Q: An arginine on a target helix faces the nanobody's CDR3 loop, within a site that also holds prolines and lysines. The target is a bacterial UPF0033 domain-containing protein.

Target: MGLAGCKIDSVVDITGKICPYTVMEVRDALKGIETGQVLEVITDYKPAATESIPNFCQKKKYPVEVIENSDATFRLLIKKEE

Starting nanobody: EVQLVESGGGLVQPGGSLRLSCAASGYTDGIDWEGWYRQAPGKGREFVAAIYSSGIIHYADSVKGRFTISRDNSKNTVYLQMNSLRAEDTAVYYCAAFSYDYDTGLYWGQGTQVTVSS

Predicted complex (target, then binder):
């Protein structure tokens, strides 16, 4: 089941950031939400959206969905798990 | 605690090569990302290259094709091979490390000077 239909509980906009500050801000934003909640991440840095943030989520066992917009920006939806 | 020590900087002519090393010590088990930044006189710190523990590698566009980052796990050391050096590569090069699990910012080395001059 995809995350795109879920309620979004928090948004972090990391546009203009490059590694590793992209993953750092995602990590920090996830500390600000509860287990089961969904964080939306907005970024214009393709390596973060397609590689490093998904890798972080995989290591944490957090479900993630990557959505590429027509203007080459990205939305990531991350569900915080236990 | 993680400590990072850079080495390999120096003076080199344009078109030349240098190999930088970043040796990590202390509690290195949790490092997920290591990379290089540089800072030229009068400019802000600029990303150069990074390697993740997963094997993912990223380069800044300005160094792609000229610089190669690599890792020797047996020595806890990351290398930056810099070829076809140009005057604009002149900077202090900093090694940095990051852990997903530690509630900290980046660990930084002290920096090593690279000067590209005729």
């Amino acid at each position: 089941m995809g995350l795109a239909g879920c309620k979004i509980d928090s948004v972090v906009d990391i546009t203009g950031k490059i590694c590793p500050y992209t993953v750092m801000e995602v990590r920090d934003a996830l500390k600000g939400i509860e287990t089961g909640q969904v964080l939306e991440v907005i970024t214009d840095y393709k390596p973060a959206a397609t590689e490093s943030i998904p890798n972080f989520c995989q290591k944490k066992k957090y479900p993630v969905e990557v959505i590429e917009n027509s203007d080459a920006t990205f939305r990531l939806l991350i569900k915080k798990e236990e | 605690e993680v400590q990072l020590v850079e080495s390999g900087g120096g003076l080199v002519q344009p078109g030349g090569s240098l190999r930088l090393s970043c040796a990590a010590s202390g509690y290195t088990d949790g490092i997920d990302w290591e990379g290089w930044y540089r800072q030229a006189p009068g400019k802000g710190r600029e990303f150069v290259a990074a390697i993740y523990s997963s094997g993912i590698i990223h380069y800044a566009d300005s160094v792609k094709g000229r610089f190669t980052i690599s890792r020797d796990n047996s020595k806890n050391t990351v290398y930056l091979q810099m070829n076809s050096l140009r005057a604009e590569d002149t900077a202090v090069y900093y090694c940095a490390a990051f852990s997903y699990d530690y509630d900290t910012g980046l660990y930084w080395g002290q920096g090593t000077q690279v000067t590209v001059s005729s």

Numbering runs sequentially along each chain, so that arginine is R27. How are designs judged?

A: Structures and outcomes alike are computed, not measured, with each effect drawn from comparing predicted interfaces. Substitutions are always in the nanobody, and each design is compared with the template, the best so far.

Q: What does F98Y/S99M do? In CDR3, F98 packs against target P20, V23, M24 and R27, and the S99 backbone hydrogen-bonds to R27.

A: It ranks worse, with no reliable pose. Added bulk may crowd this patch, though either substitution could be responsible.

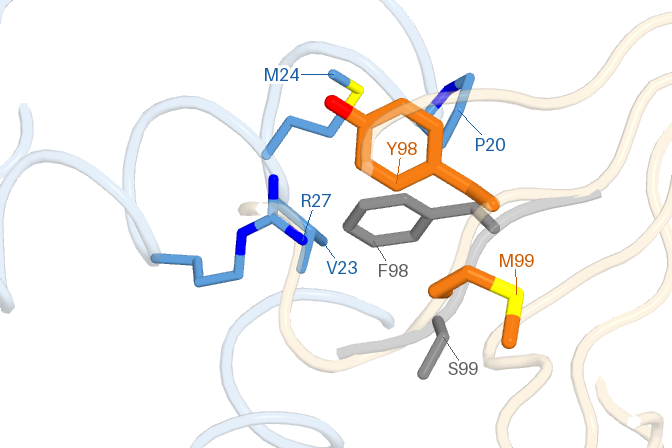
F98Y/S99M is overlaid on the template pose by P20, V23, M24 and R27, with old side chains gray, new ones orange and target residues blue. Only one of the repeated predictions is pictured each time, with dashes for its possible hydrogen bonds; only those that persist from model to model count as bonds in the text.

Q: And Y100E/T104G? Y100 lies against target V23, F56 and K59 and hydrogen-bonds to N55; the T104 backbone bonds to R27.

A: The predicted effect is positive, and this becomes the template. E100 still touches V23 and F56 and forms a salt bridge with K59, while G104 keeps the backbone bond. Nanobody D103 also loses an unfavorable approach to target D28. Better charge matching may explain the gain, but neither substitution is isolated.

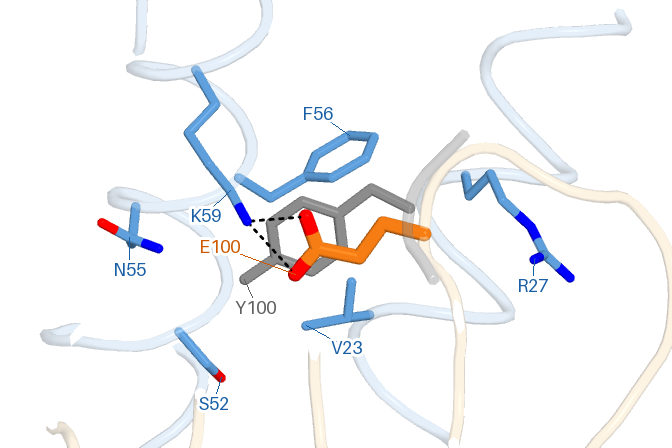
Y100E is shown with target V23, N55, F56 and K59.

Q: What about I56N/F98L? I56, in CDR2, rests on target E51 and N55, and F98 covers the patch around V23.

A: This ranks far lower, and the model cannot place it with confidence. Both substitutions reduce nonpolar surface, which probably costs packing.

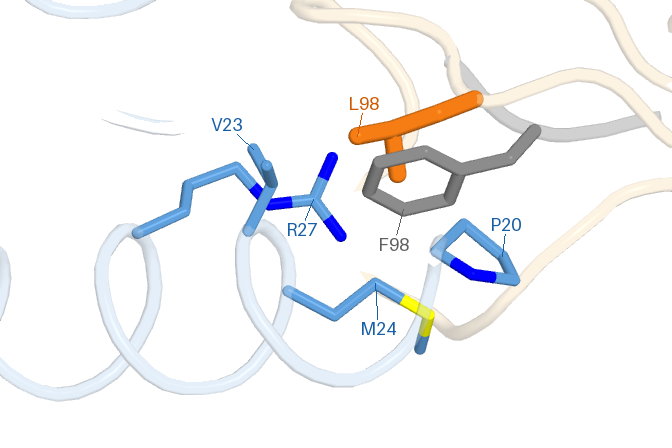
F98L is shown with target P20, V23, M24 and R27.

Q: D103 forms a salt bridge with target K31. How does D103E fare?

A: It is predicted to weaken binding. That bridge survives and framework Y37 gains contact with target P20, but E100 and D101 lose their bridges to target K59 and K60. The extra methylene may shift the loop.

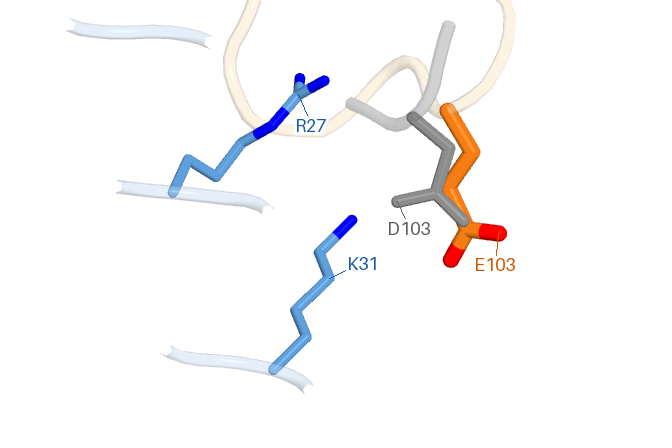
D103E is shown with target R27 and K31.

Q: What of Y102F/L106A? The Y102 backbone bonds to target R27, and L106 sits against target P20, Y21 and M24.

A: It ranks much worse, and the pose is uncertain. Alanine's short reach is a plausible cause, though the lost hydroxyl may also count.

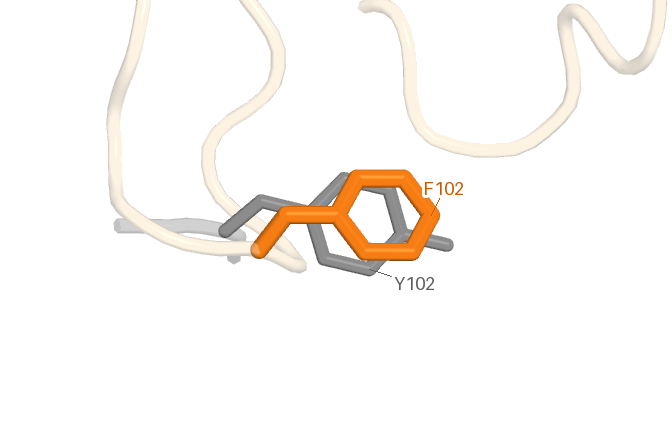
Y102F is overlaid on the template pose, with no target residue near enough to draw.

Q: Y52, in CDR2, touches target S52. What happens with Y52R/L106K, which also replaces the leucine beside target Y21?

A: The predicted effect is strongly negative, with no dependable pose. Positive charges probably suit neither the nonpolar contacts nor the basic residues nearby.

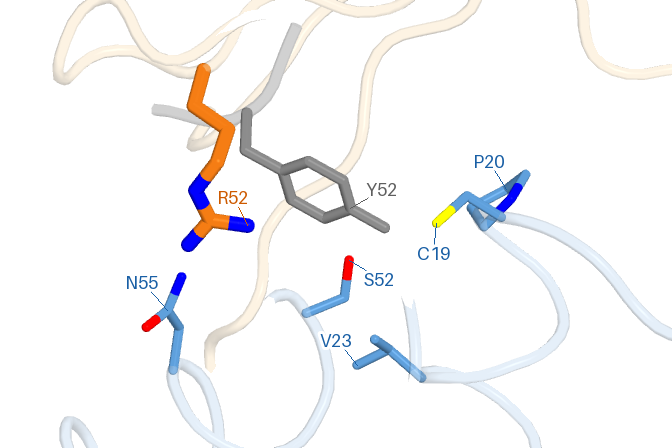
Y52R is shown with target P20, V23 and S52.

Q: And E100Y/Y102S, replacing the glutamate paired with target K59 and the tyrosine whose backbone meets R27?

A: It ranks about the same, so the template stays. Y100 packs against V23, F56 and K59, and S102 adds a side-chain hydrogen bond to R27. Nanobody W33 and F98 lose touch with target C19 and V23, respectively. Gains and losses may cancel.

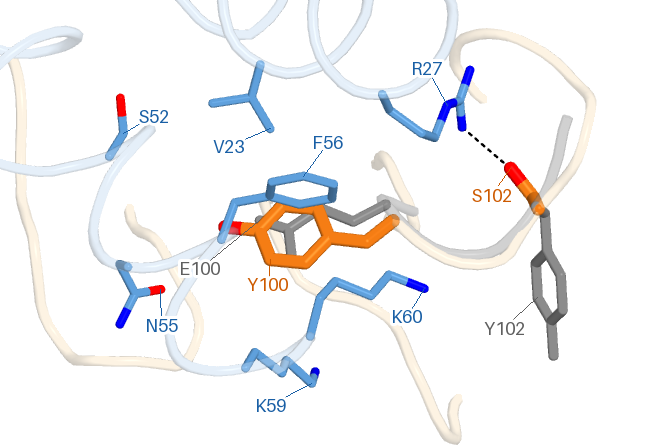
E100Y/Y102S is shown with target V23, R27, F56 and K59.

Q: G104 meets target R27 through its backbone. What does G104K do?

A: The design ranks lower. K104 only grazes R27, and nanobody F98 and S99 lose their contacts with it, although E100 gains a bridge to target K60. A long, positive side chain may unsettle the loop around the arginine.

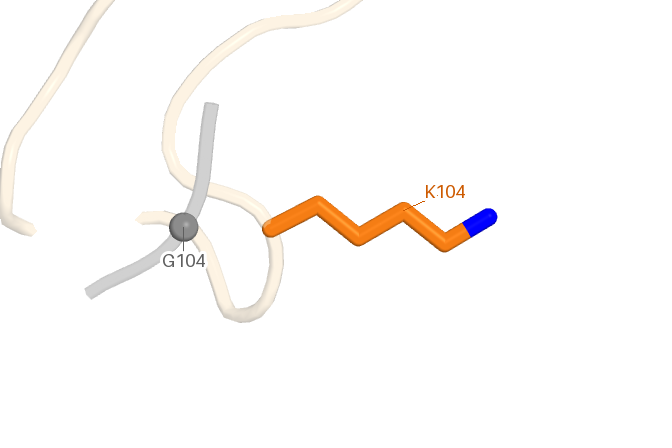
G104K is shown with the old nanobody overlaid on the new pose and no target residue near enough to draw.

Q: How about I56Y/L106V? I56 contacts target E51 and N55, and L106 contacts P20, Y21 and M24.

A: This is predicted to weaken binding greatly, and no clear pose emerges. Tyrosine may be too large, valine too short, or both.

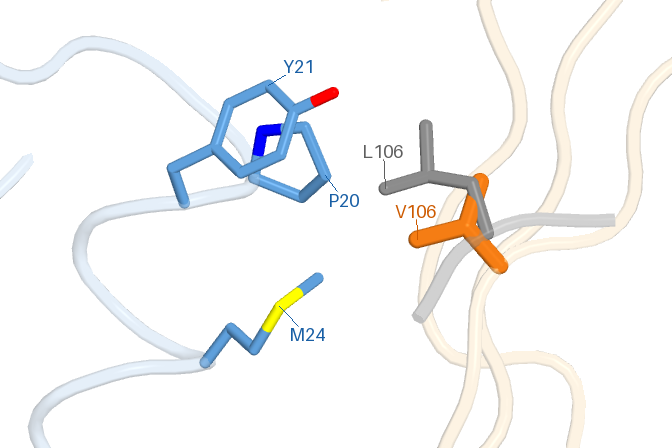
L106V is overlaid on the template pose by target P20, Y21 and M24.

Q: What about F98P/Y102D, where the phenylalanine's ring and the tyrosine's backbone both meet target R27?

A: It ranks far worse and cannot be placed reliably. Proline removes the aromatic surface and restricts the backbone, while aspartate adds charge to an already acidic loop; either could hurt.

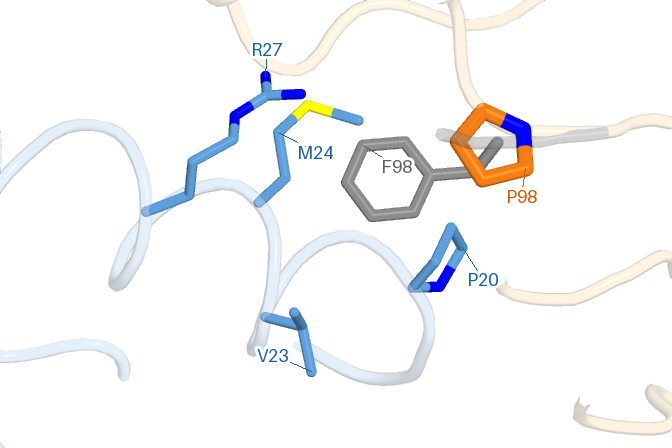
F98P is overlaid on the template pose by target P20, V23, M24 and R27.

Q: And Y102N/G105E? Y102 has that backbone bond to target R27, and G105 just brushes target M24.

A: The predicted effect is sharply negative, leaving the pose unresolved. Glutamate may not fit where glycine does, but its share is unknown.

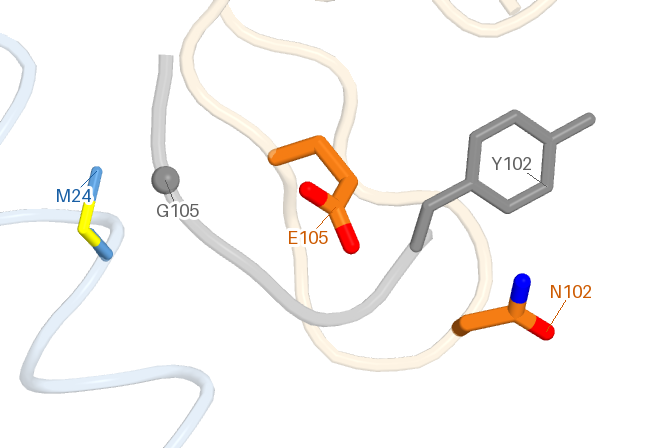
Y102N/G105E is overlaid on the template pose by target M24.

Q: What does I56N/S99G do, given I56 against target E51 and N55 and the S99 backbone bonded to R27?

A: It ranks worse, without a trustworthy pose. Asparagine may pack less well, and glycine may loosen CDR3.

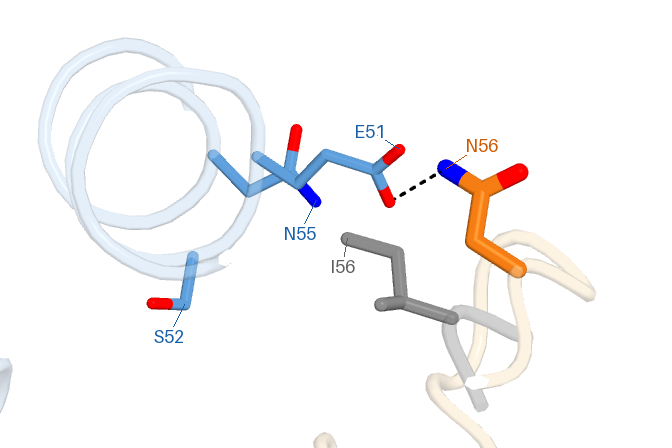
I56N is shown with target E51, S52 and N55.

Q: How does Y52I fare, replacing the ring against target S52?

A: It is predicted to weaken binding. I52 makes only glancing contact with target S52 and N55, suggesting that a short, branched side chain underfills the space.

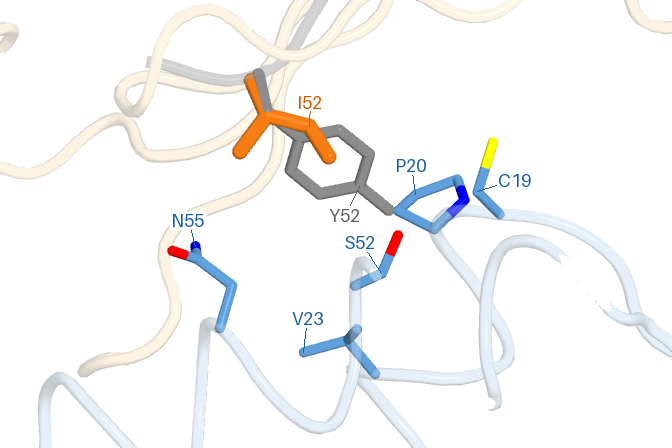
Y52I is shown with target V23, S52 and N55.

Q: What of E100R/L106M? E100 pairs with target K59, and L106 lies on P20, Y21 and M24.

A: The design ranks much lower and has no settled pose. Arginine could repel the target's lysines, and methionine may fit differently from leucine.

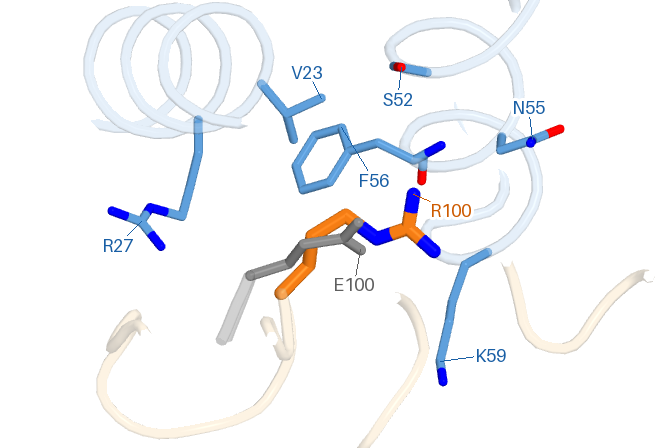
E100R is shown with target R27, F56 and K59.

Q: And Y52F/F98D, changing the rings against target S52 and the V23 patch?

A: It ranks far worse, with placement uncertain. Burying aspartate against nonpolar residues is probably costly, so this says little about F52.

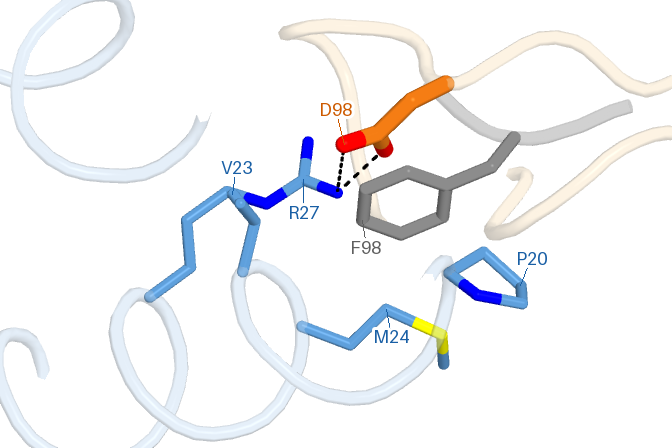
F98D is shown with target P20, V23, M24 and R27.

Q: S54, in CDR2, skims target N55, and the G104 backbone bonds to R27. What does S54V/G104F do?

A: The predicted effect is negative. V54 still only skims N55, F104 loses the backbone bond, and E100 loses contact with target V23. As with lysine, bulk at 104 may disturb the loop.

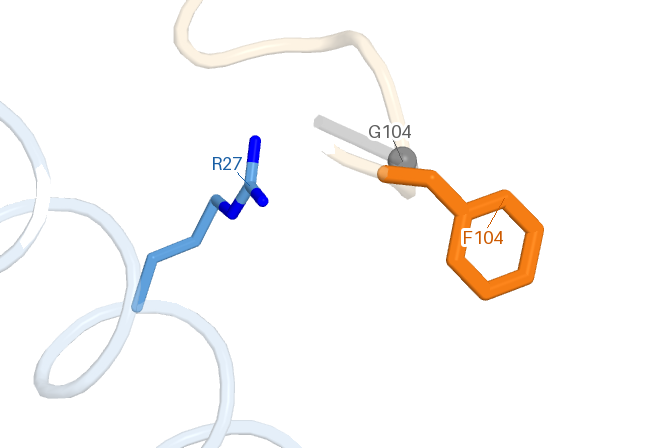
G104F is shown with target R27.

Q: What about Y52W, at the tyrosine touching target S52?

A: It ranks higher and becomes the template. W52 reaches target P20 and V23 as well as S52, so the larger ring probably fills the space better. E100 trades its V23 contact for a backbone bond to R27, while the D101 bridge to K60 and the G104 bond to R27 drop out.

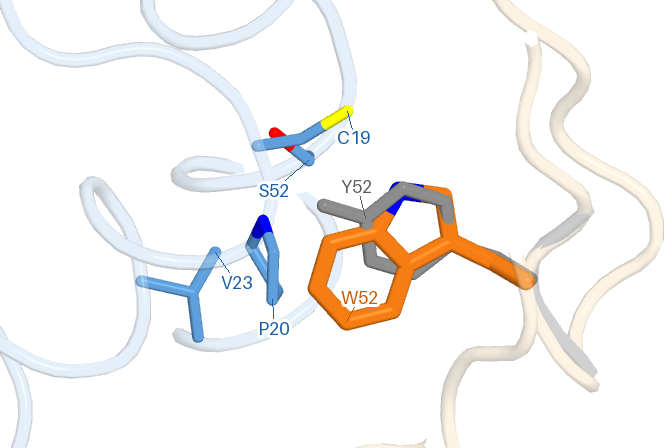
Y52W is shown with target P20, V23 and S52.

Q: And E34Q/Y102H? E34, in CDR1, has no lasting target contact, and the Y102 backbone bonds to R27.

A: This is predicted to strengthen binding and is carried forward. Q34 makes no steady contact either, and H102 keeps the backbone bond. The D101 bridge and G104 bond return, while L106 retains only target Y21. The loop may sit better, but the contacts do not show which substitution helps.

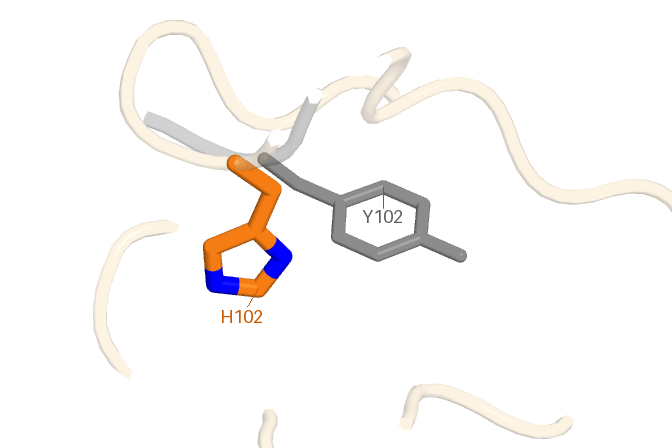
Y102H is shown, with no target residue near enough to draw.

Q: How does F98Y/L106F fare? F98 covers target P20, V23, M24 and R27, and L106 touches Y21.

A: It ranks far lower. Y98 hydrogen-bonds to R27 but leaves V23, and F106 adds contact with P20. S99 and E100 lose their backbone bonds to R27, and E100 its bridge to K59. The bulkier pair may displace the loop.

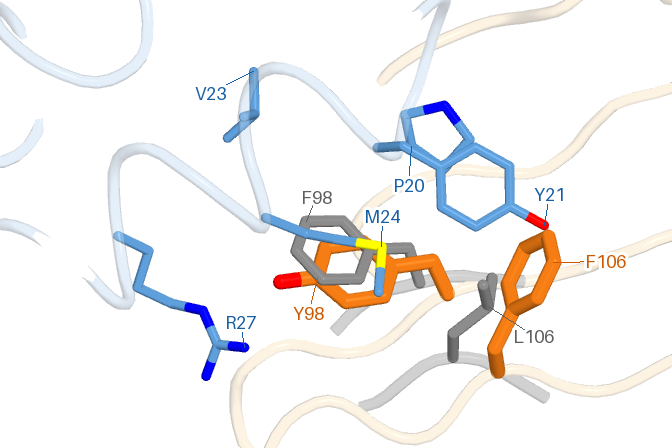
F98Y/L106F is shown with target P20, Y21, V23, M24 and R27.

Q: Which design is best overall?

A: The one carrying E34Q/Y52W/Y100E/Y102H/T104G, which ranks far better than the start and has a confidently predicted interface.

Its sequence: EVQLVESGGGLVQPGGSLRLSCAASGYTDGIDWQGWYRQAPGKGREFVAAIWSSGIIHYADSVKGRFTISRDNSKNTVYLQMNSLRAEDTAVYYCAAFSEDHDGGLYWGQGTQVTVSS

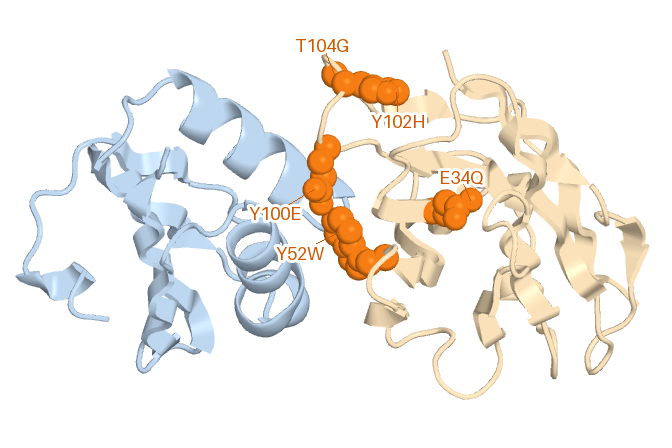
The final complex shows the target in pale blue, the nanobody in pale orange and the changed side chains as orange spheres.

Q: What does this target want from a binder?

A: The predictions favor a CDR3 that holds target R27 through backbone bonds from positions 99, 100, 102 and 104, with glycine at 104 and some freedom at 102. Acidic D32, E100, D101 and D103 meet target K59, K60 and K31, although tyrosine also appears workable at 100.

For packing, they favor tryptophan at 52 against target V23 and S52, phenylalanine at 98 on the P20 to R27 patch, leucine at 106 and isoleucine at 56. Every design changing 56, 98 or 106 ranks lower, though always with another substitution present. W33, Y37, F47 and H58 also contact the target but are untested.

The predictions argue against bulk at 104, glutamate at 103, a short branched side chain at 52 and added positive charge facing this basic site.